The surface covered by this antibody Fv ran across a group of β-strands in the target, a DUF2007 domain-containing protein from Thermoplasmata, and onto the helices and loops beside them. It mixed hydrophobic side chains with polar and charged ones. Every structure and outcome below reflects how a prediction model saw the interface, and none was measured in a laboratory.

Target sequence: MVYAIFRIEPSNAAKINDVLKDELANRQSVLTRDAGSLGMDGNALYFKVEGSEQGVERAAEILKENGGGVKMPESEAAAINRKIIEEEENAADGMGMIFG

Starting design: VH: DVQLQESGPSLVKPSQTLSLTCSVTGDSISDGFWSWIRKFPGNRLEYMGYVFDDGNPRYNPSLKSRISITRDTSKNQYYLDLNSVTTEDTATYYCANNQFDYWGQGTLVTVSA VL: DIVLTQSPATLSVTPGNSVSLSCRASQSIMGFIHWYQQKSHESPRLLIKYTDIRESGIPSRFSGSGSGTDFTLSINSVETEDFGMYFCQQNFVRNKTFGGGTKLEIK

Backbone model:
Amino acid sequence: MVYAIFRIEPSNAAKINDVLKDELANRQSVLTRDAGSLGMDGNALYFKVEGSEQGVERAAEILKENGGGVKMPESEAAAINRKIIEEEENAADGMGMIFG
Amino acid sequence: DVQLQESGPSLVKPSQTLSLTCSVTGDSISDGFWSWIRKFPGNRLEYMGYVFDDGNPRYNPSLKSRISITRDTSKNQYYLDLNSVTTEDTATYYCANNQFDYWGQGTLVTVSA
Amino acid sequence: DIVLTQSPATLSVTPGNSVSLSCRASQSIMGFIHWYQQKSHESPRLLIKYTDIRESGIPSRFSGSGSGTDFTLSINSVETEDFGMYFCQQNFVRNKTFGGGTKLEIK
């Protein structure tokens, strides 16, 4: 199991749909968080794709080709992923959002 | 074509463990997310959780203390165990793939003394 | 949890007429919503994924729309095989939730 996190400018949010239409990429686990929900500055969206290597790579190819988002480098992706995991674990302890 | 099939008991007594099996054909459960959903009398659907290809499950928080979802990739099966059941756990139980475009036929489990 | 509220609970329609079914989310889900049909004694059937992407084999009279918190499933010229339950489901977070359903019945 692998993951990638993409930074998506809000004006490009609709370009995520090309990932969601793709038969390989749409079999992966996806989620989106805005910067505010992660305690970060700015208005960017963070799109996480998690699953098979082929499925995650397919999502990355689509977003690169359509210009929809920037794949985050490993260290930045790991920091954001930690925030997402912490948020999900806190919610599982009886507060907040359904995990996807 | 992918096919999923639930199997297990149709009647379980309160305080017992409800145990179900989902048998999958046409795809490998070693890849992707494999889920359990239930439908209560009155048409309320509840997502229960999933197991992923690394074997690590994720559960609906409302069930966290009672639920276990596991798999056996050599049999291409995954399992639901729900502990300490009450009559409120009476429902039709479905297994489904990640996109929920393939569902099992469903199995009614009644919890009754 | 993200609560999905479907309305109306029951919708009576004469075949040939068009209907719209509503699903409202308790917070923005950015179009990560799916629609299912379930007829008596059958498993749910995926109709629409991600707001407006029709699943393969689903008739074009079914369409989806909406954004943010407000979503609609539209059925143009309802046919007799369309009667049954309709559910929305969010896929925005890992712990997915379903709406309470709308029953579509013959008038």

Residues are numbered sequentially along each chain, not by an antibody numbering scheme. At the start, heavy D27 formed a salt bridge with target R27, while heavy F33 and F52 lay against the region around target M1, S29 and G51. Light F32, Y50 and I53 covered target L20, K21 and T32 between them. Each round mutated the best design so far and was compared with it.

## Round 1: light Y50H and I53N

With light Y50H and I53N, both in CDR-L2, the modelled interface deteriorated. Light Y50 had rested against target L20 and light I53 against target K21, but the variant could not be placed with confidence. Leucine and the aliphatic stem of lysine offer nonpolar surface, which the more polar replacements probably covered less well. Neither mutation was kept.

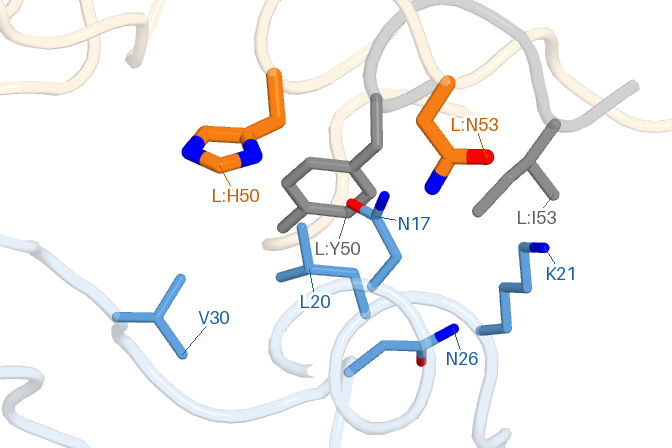
Light Y50H and I53N near target L20 and K21, with old side chains in gray, new ones in orange and target residues in blue. The close-ups each come from a single predicted structure, whose polar contacts are dashed; the discussion ignores those that don't recur across predictions.

## Round 2: light K96R and T97P

Light K96R and T97P, in CDR-L3, were computed to be unfavorable. Neither original residue touched the target consistently, and the variant had no reliable docking position, so contacts do not explain the result. Proline restricts the backbone and may have disturbed the loop. The starting design remained the best so far.

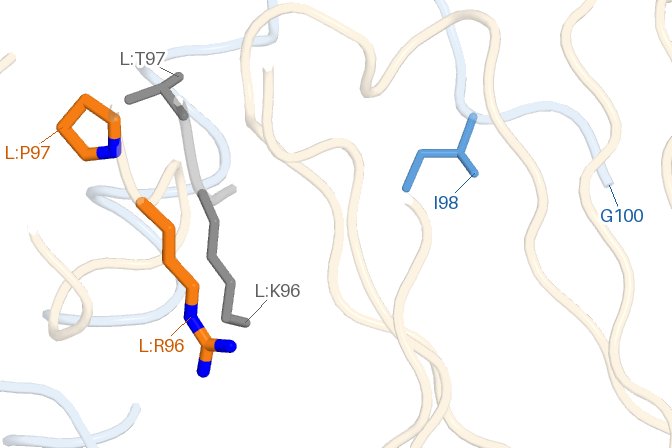
Light K96R and T97P, shown with target I98 and G100.

## Round 3: heavy G32N and light V93L

Heavy G32N (CDR-H1) and light V93L (CDR-L3) were together predicted to be helpful. The new asparagine reached target R27, where glycine had made no lasting contact, while the leucine only grazed target R33, as valine had. Heavy N98 also gained a hydrogen bond to the backbone of target Q28.

These additions may have outweighed the packing lost between light F32 and target L20, and between light M30 and F92 and target T32. Both mutations were carried forward, with their separate contributions unknown.

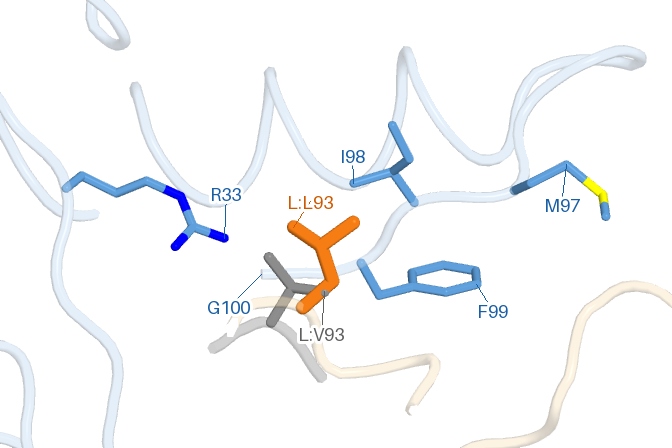
Light V93L, shown with target R33 and the segment from M97 to G100.

## Round 4: heavy N98H and light F32Y

The modelled interface improved with heavy N98H (CDR-H3) and light F32Y (CDR-L1). Light F32 had contacted target T32 alone. The tyrosine lay along target V30, L31 and T32 and hydrogen-bonded to both the backbone and the side chain of T32, and light M30 regained its contact with that threonine. Heavy H98 settled against target S29, giving up the asparagine's hydrogen bonds to the target R27 and Q28 backbone.

Tyrosine plausibly suits this strand because its ring can cover nonpolar atoms while its hydroxyl pairs with polar ones. The gain belongs to the pair, however, and both were retained.

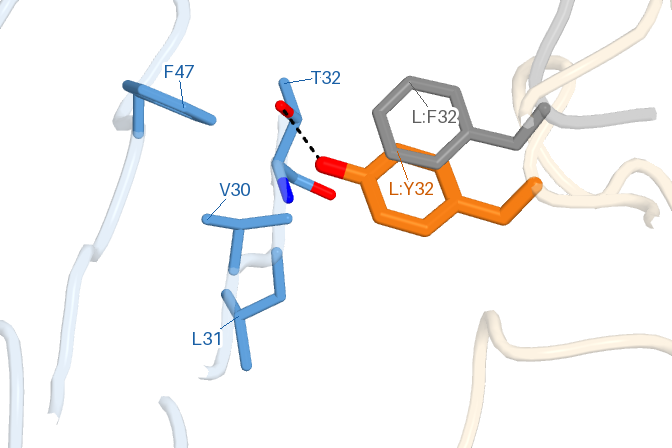
Light F32Y beside target V30, L31, T32 and F47.

## Round 5: light Y32F and Y50K

Combining light Y32F with Y50K was predicted to be very harmful. No dependable pose emerged. Reverting to phenylalanine removed the hydroxyl available to target T32, and lysine put a charge where light Y50 had covered target L20 and V30. Earlier designs had docked with light F32, so the reversion alone seems an unlikely explanation for the lost pose. Both mutations were discarded.

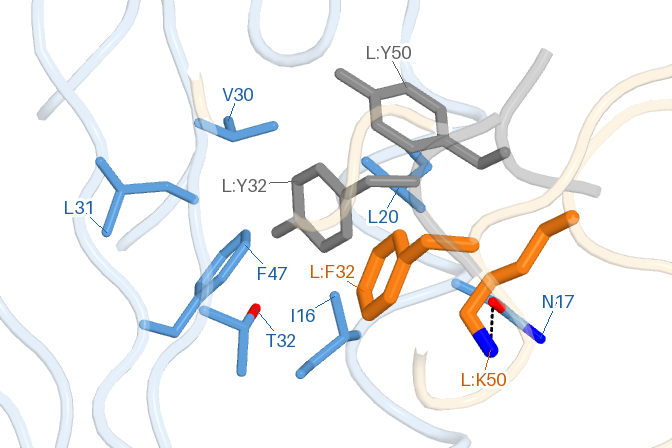
Light Y32F and Y50K, shown with target L20, V30, L31 and T32.

## Round 6: heavy N32H and F33S

Heavy N32H and F33S, neighbors in CDR-H1, made the modelled interface deteriorate sharply. Heavy N32 had by now only a marginal contact with target R27, whereas heavy F33 lay against target M1 and S29. The variant's placement was uncertain. Exchanging a broad ring for a small polar side chain is the likelier cause, although the histidine may have contributed. The round 4 design stayed in place.

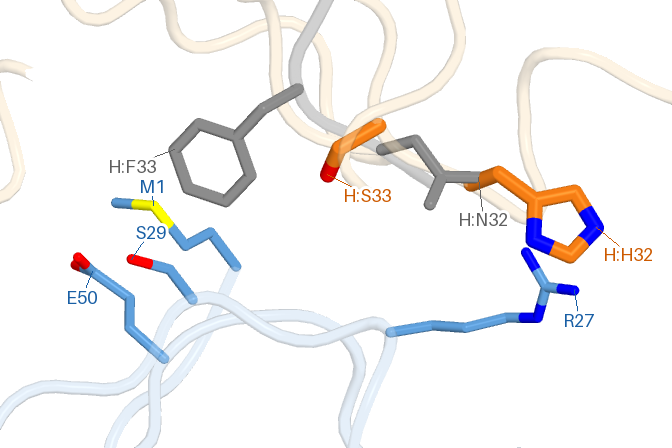
Heavy N32H and F33S near target M1, R27, S29 and E50.

## Round 7: light R94L and K96W

Light R94L and K96W, both in CDR-L3, were computed to be favorable. The arginine had formed a salt bridge with target E88 but also sat near the positive charge of target K48. Leucine removed both the attraction and the repulsion, and its backbone hydrogen-bonded to E88. Relief of the repulsion may have helped.

Light W96, like the lysine before it, had no persistent target contact, so any effect it had was presumably indirect. Both mutations entered the best design so far.

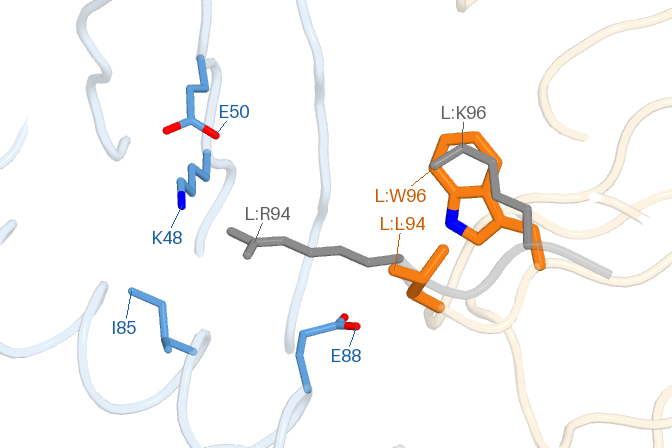
Light R94L and K96W, shown with target K48, E50, I85 and E88.

## Round 8: light Y32F and I53P

Light Y32F together with I53P was computed to be strongly unfavorable. The pose shifted, and the phenylalanine lay among target I16, L20, V30 and F47 without the tyrosine's hydrogen bonds to T32. Proline kept only target K21 from the N17, L20 and K21 patch that isoleucine had covered.

Heavy F33 lost target G51, and heavy Q99 lost target N26. New contacts, including hydrogen bonds from heavy H98 to target S29 and from light K49 to target N26, apparently did not compensate. The pair was dropped.

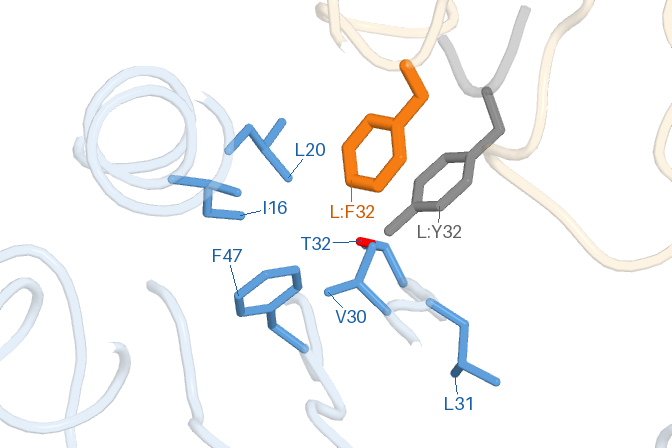
Light Y32F among target I16, L20, V30, T32 and F47.

## Round 9: heavy F52Y and light Y32S

For heavy F52Y (CDR-H2) with light Y32S, the predicted effect was harmful. Either ring at heavy 52 rested on target M1. Light S32, however, lost the tyrosine's packing and hydrogen bonds along target V30 to T32. Serine retains a hydroxyl but is probably too short to bring it to the strand. Neither change was adopted.

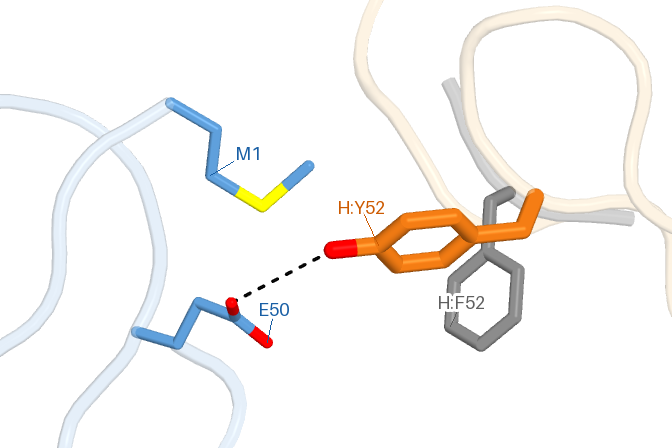
Heavy F52Y near target M1 and E50, with the earlier binder superposed on the new pose.

## Round 10: heavy Y50S and light F92M

The modelled interface deteriorated greatly with heavy Y50S (CDR-H2) and light F92M (CDR-L3). Heavy Y50 had only brushed target S29, while light F92 had lain against target R33 and hydrogen-bonded to it through its own backbone. The variant yielded no trustworthy pose. Losing the rings may have cost both packing and support for the loops, and the round 7 design remained the best so far.

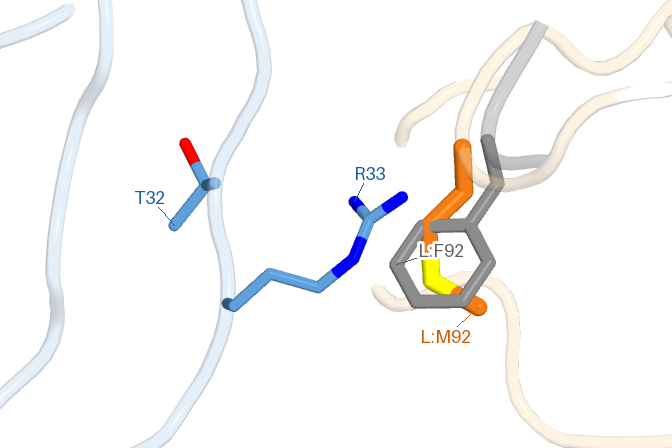
Light F92M near target T32 and R33, with the variant superposed on the earlier design's pose.

## Round 11: light K49Y and I53W

Light K49Y, in the framework, and light I53W were predicted to do substantial harm. Light K49 had lightly touched target L20 and N26, and the tyrosine kept just the faint L20 contact. Tryptophan reached target N17 and K21 but, unlike isoleucine, missed L20. Light Y32 and Y50 both lost target V30, which suggests that the added bulk held the light chain away from this hydrophobic patch. Both mutations were set aside.

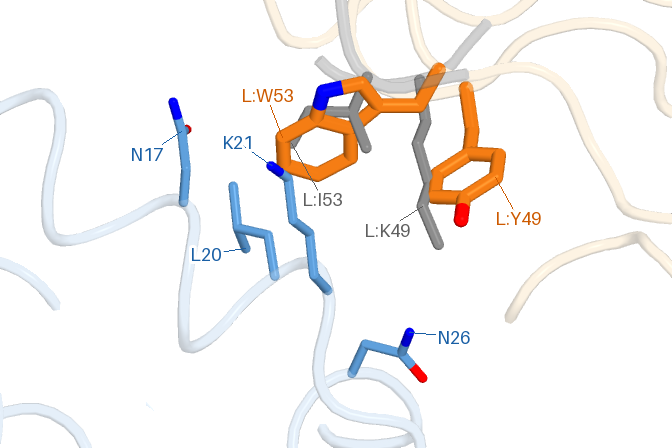
Light K49Y and I53W beside target N17, L20, K21 and N26.

## Round 12: light Y32S and L94M

Pairing light Y32S with L94M was computed to be unfavorable. Serine again made no stable contact with the target V30 to T32 stretch. Light M94 only skimmed target E88, without the backbone hydrogen bond made by leucine. The similar outcome in round 9 points toward the missing tyrosine, though neither round tested it alone. The pair was not retained.

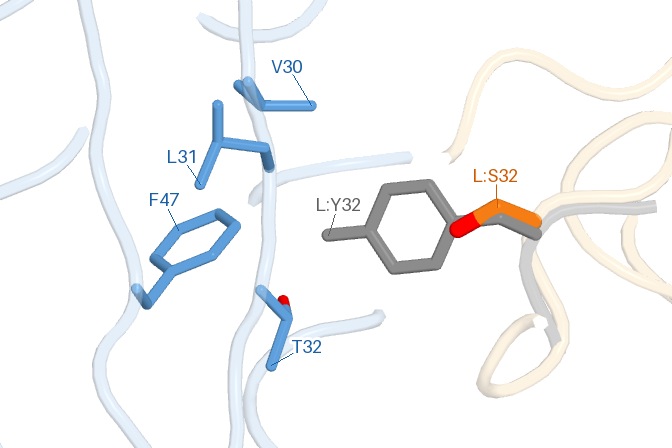
Light Y32S, shown with target V30, L31, T32 and F47.

## Round 13: light Y50F and F92I

With light Y50F and F92I, the modelled interface deteriorated markedly. Light F50 held on to target L20 but lost V30. Light I92 preserved the backbone hydrogen bond to target R33 but not the packing against it, perhaps because a branched side chain cannot lie along arginine as a flat ring can. Heavy F33 also lost target G51, and heavy Q99 no longer lay against target N26. Neither mutation was kept.

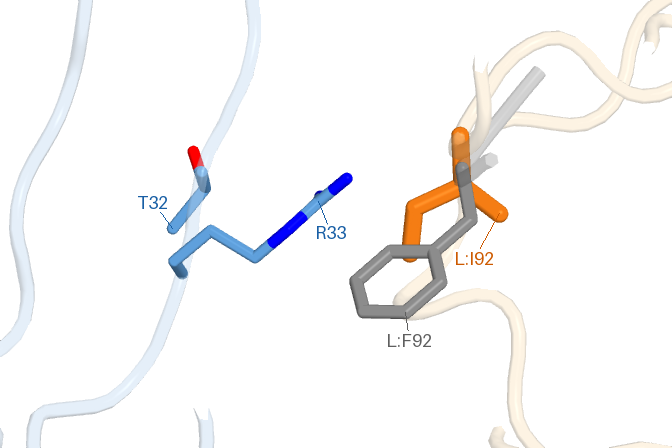
Light F92I beside target T32 and R33.

## Round 14: heavy Q99N

The single mutation heavy Q99N, in CDR-H3, was predicted to be helpful. Glutamine had rested against target N26 and hydrogen-bonded to its backbone, whereas the shorter asparagine made only slight contact. The contacts therefore do not account for the gain, though they suggest that this hydrogen bond was dispensable. The mutation was carried forward.

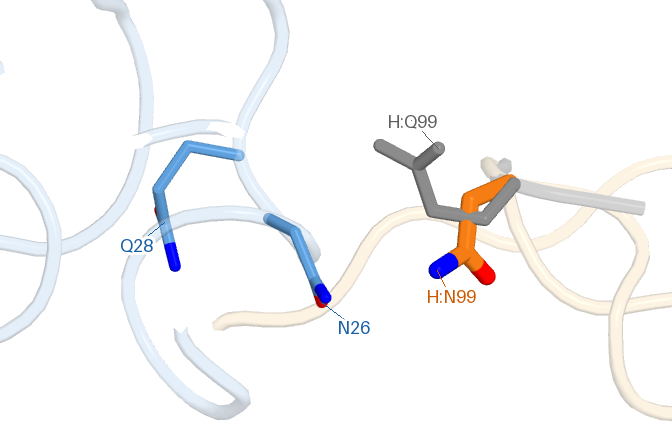
Heavy Q99N near target N26 and Q28.

## Round 15: heavy N56R

Heavy N56R, alone in CDR-H2, was computed to be highly unfavorable. The asparagine had no regular contact with the target, yet the arginine variant could not be docked with confidence. Contacts offer no explanation, although a long, charged side chain might have altered the loop. The mutation was discarded.

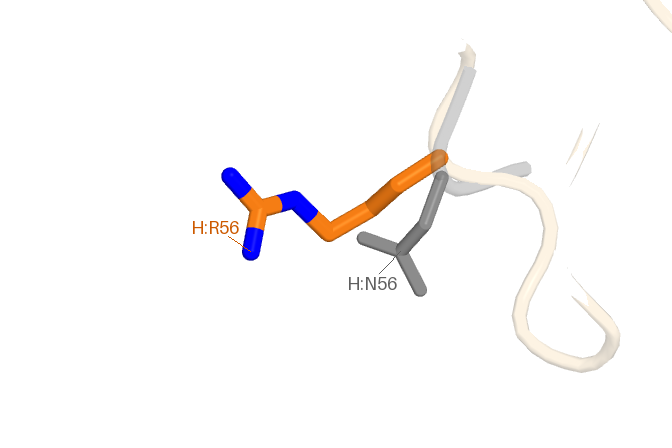
Heavy N56R with the variant superposed on the earlier design's pose, where no target residue is close enough to be drawn.

## Overall design and target preferences

The best design overall came from round 14. It carried heavy G32N, N98H and Q99N with light F32Y, V93L, R94L and K96W. Its interface was predicted with confidence and was computed to be far more favorable than the starting one.

Final design: VH: DVQLQESGPSLVKPSQTLSLTCSVTGDSISDNFWSWIRKFPGNRLEYMGYVFDDGNPRYNPSLKSRISITRDTSKNQYYLDLNSVTTEDTATYYCANHNFDYWGQGTLVTVSA VL: DIVLTQSPATLSVTPGNSVSLSCRASQSIMGYIHWYQQKSHESPRLLIKYTDIRESGIPSRFSGSGSGTDFTLSINSVETEDFGMYFCQQNFLLNWTFGGGTKLEIK

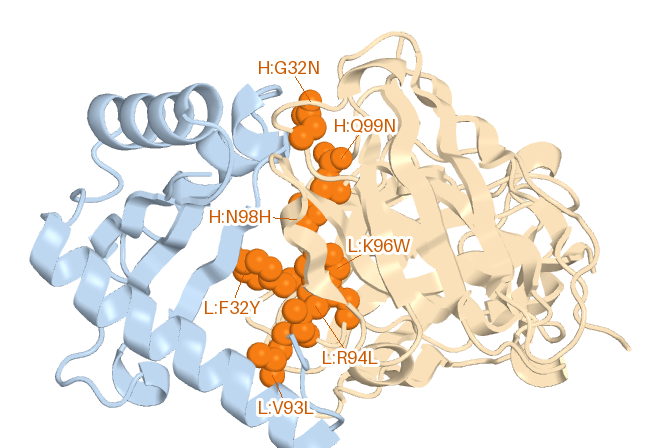
The whole final complex, with the target in pale blue, the binder in pale orange and side chains that differ from the start as orange spheres.

The predictions favored aromatic cover along the target strand from S29 to R33. That meant tyrosine at light 32 for packing and hydrogen bonding at target T32, and phenylalanine at light 92 against target R33, supported by light M30. On the neighboring helix, they favored tyrosine at light 50, bridging target L20 and V30, and a medium-sized aliphatic residue at light 53, covering target N17, L20 and K21.

On the heavy side, the preferred model placed the F33 and F52 rings over target M1 and G51, H98 against target S29, and the acidic D27 opposite target R27. Asparagine was favored over glutamine at heavy 99, and a neutral residue at light 94, near target K48 and E88, accompanied a predicted gain.

The predictions argued against shrinking the interface aromatics, removing the hydroxyl at light 32 or 50, putting polar, proline or bulky residues at light 53, and placing arginine at heavy 56. Only the preferences at heavy 56 and 99 rest on single mutations; the others are inferred from paired changes and modelled contacts.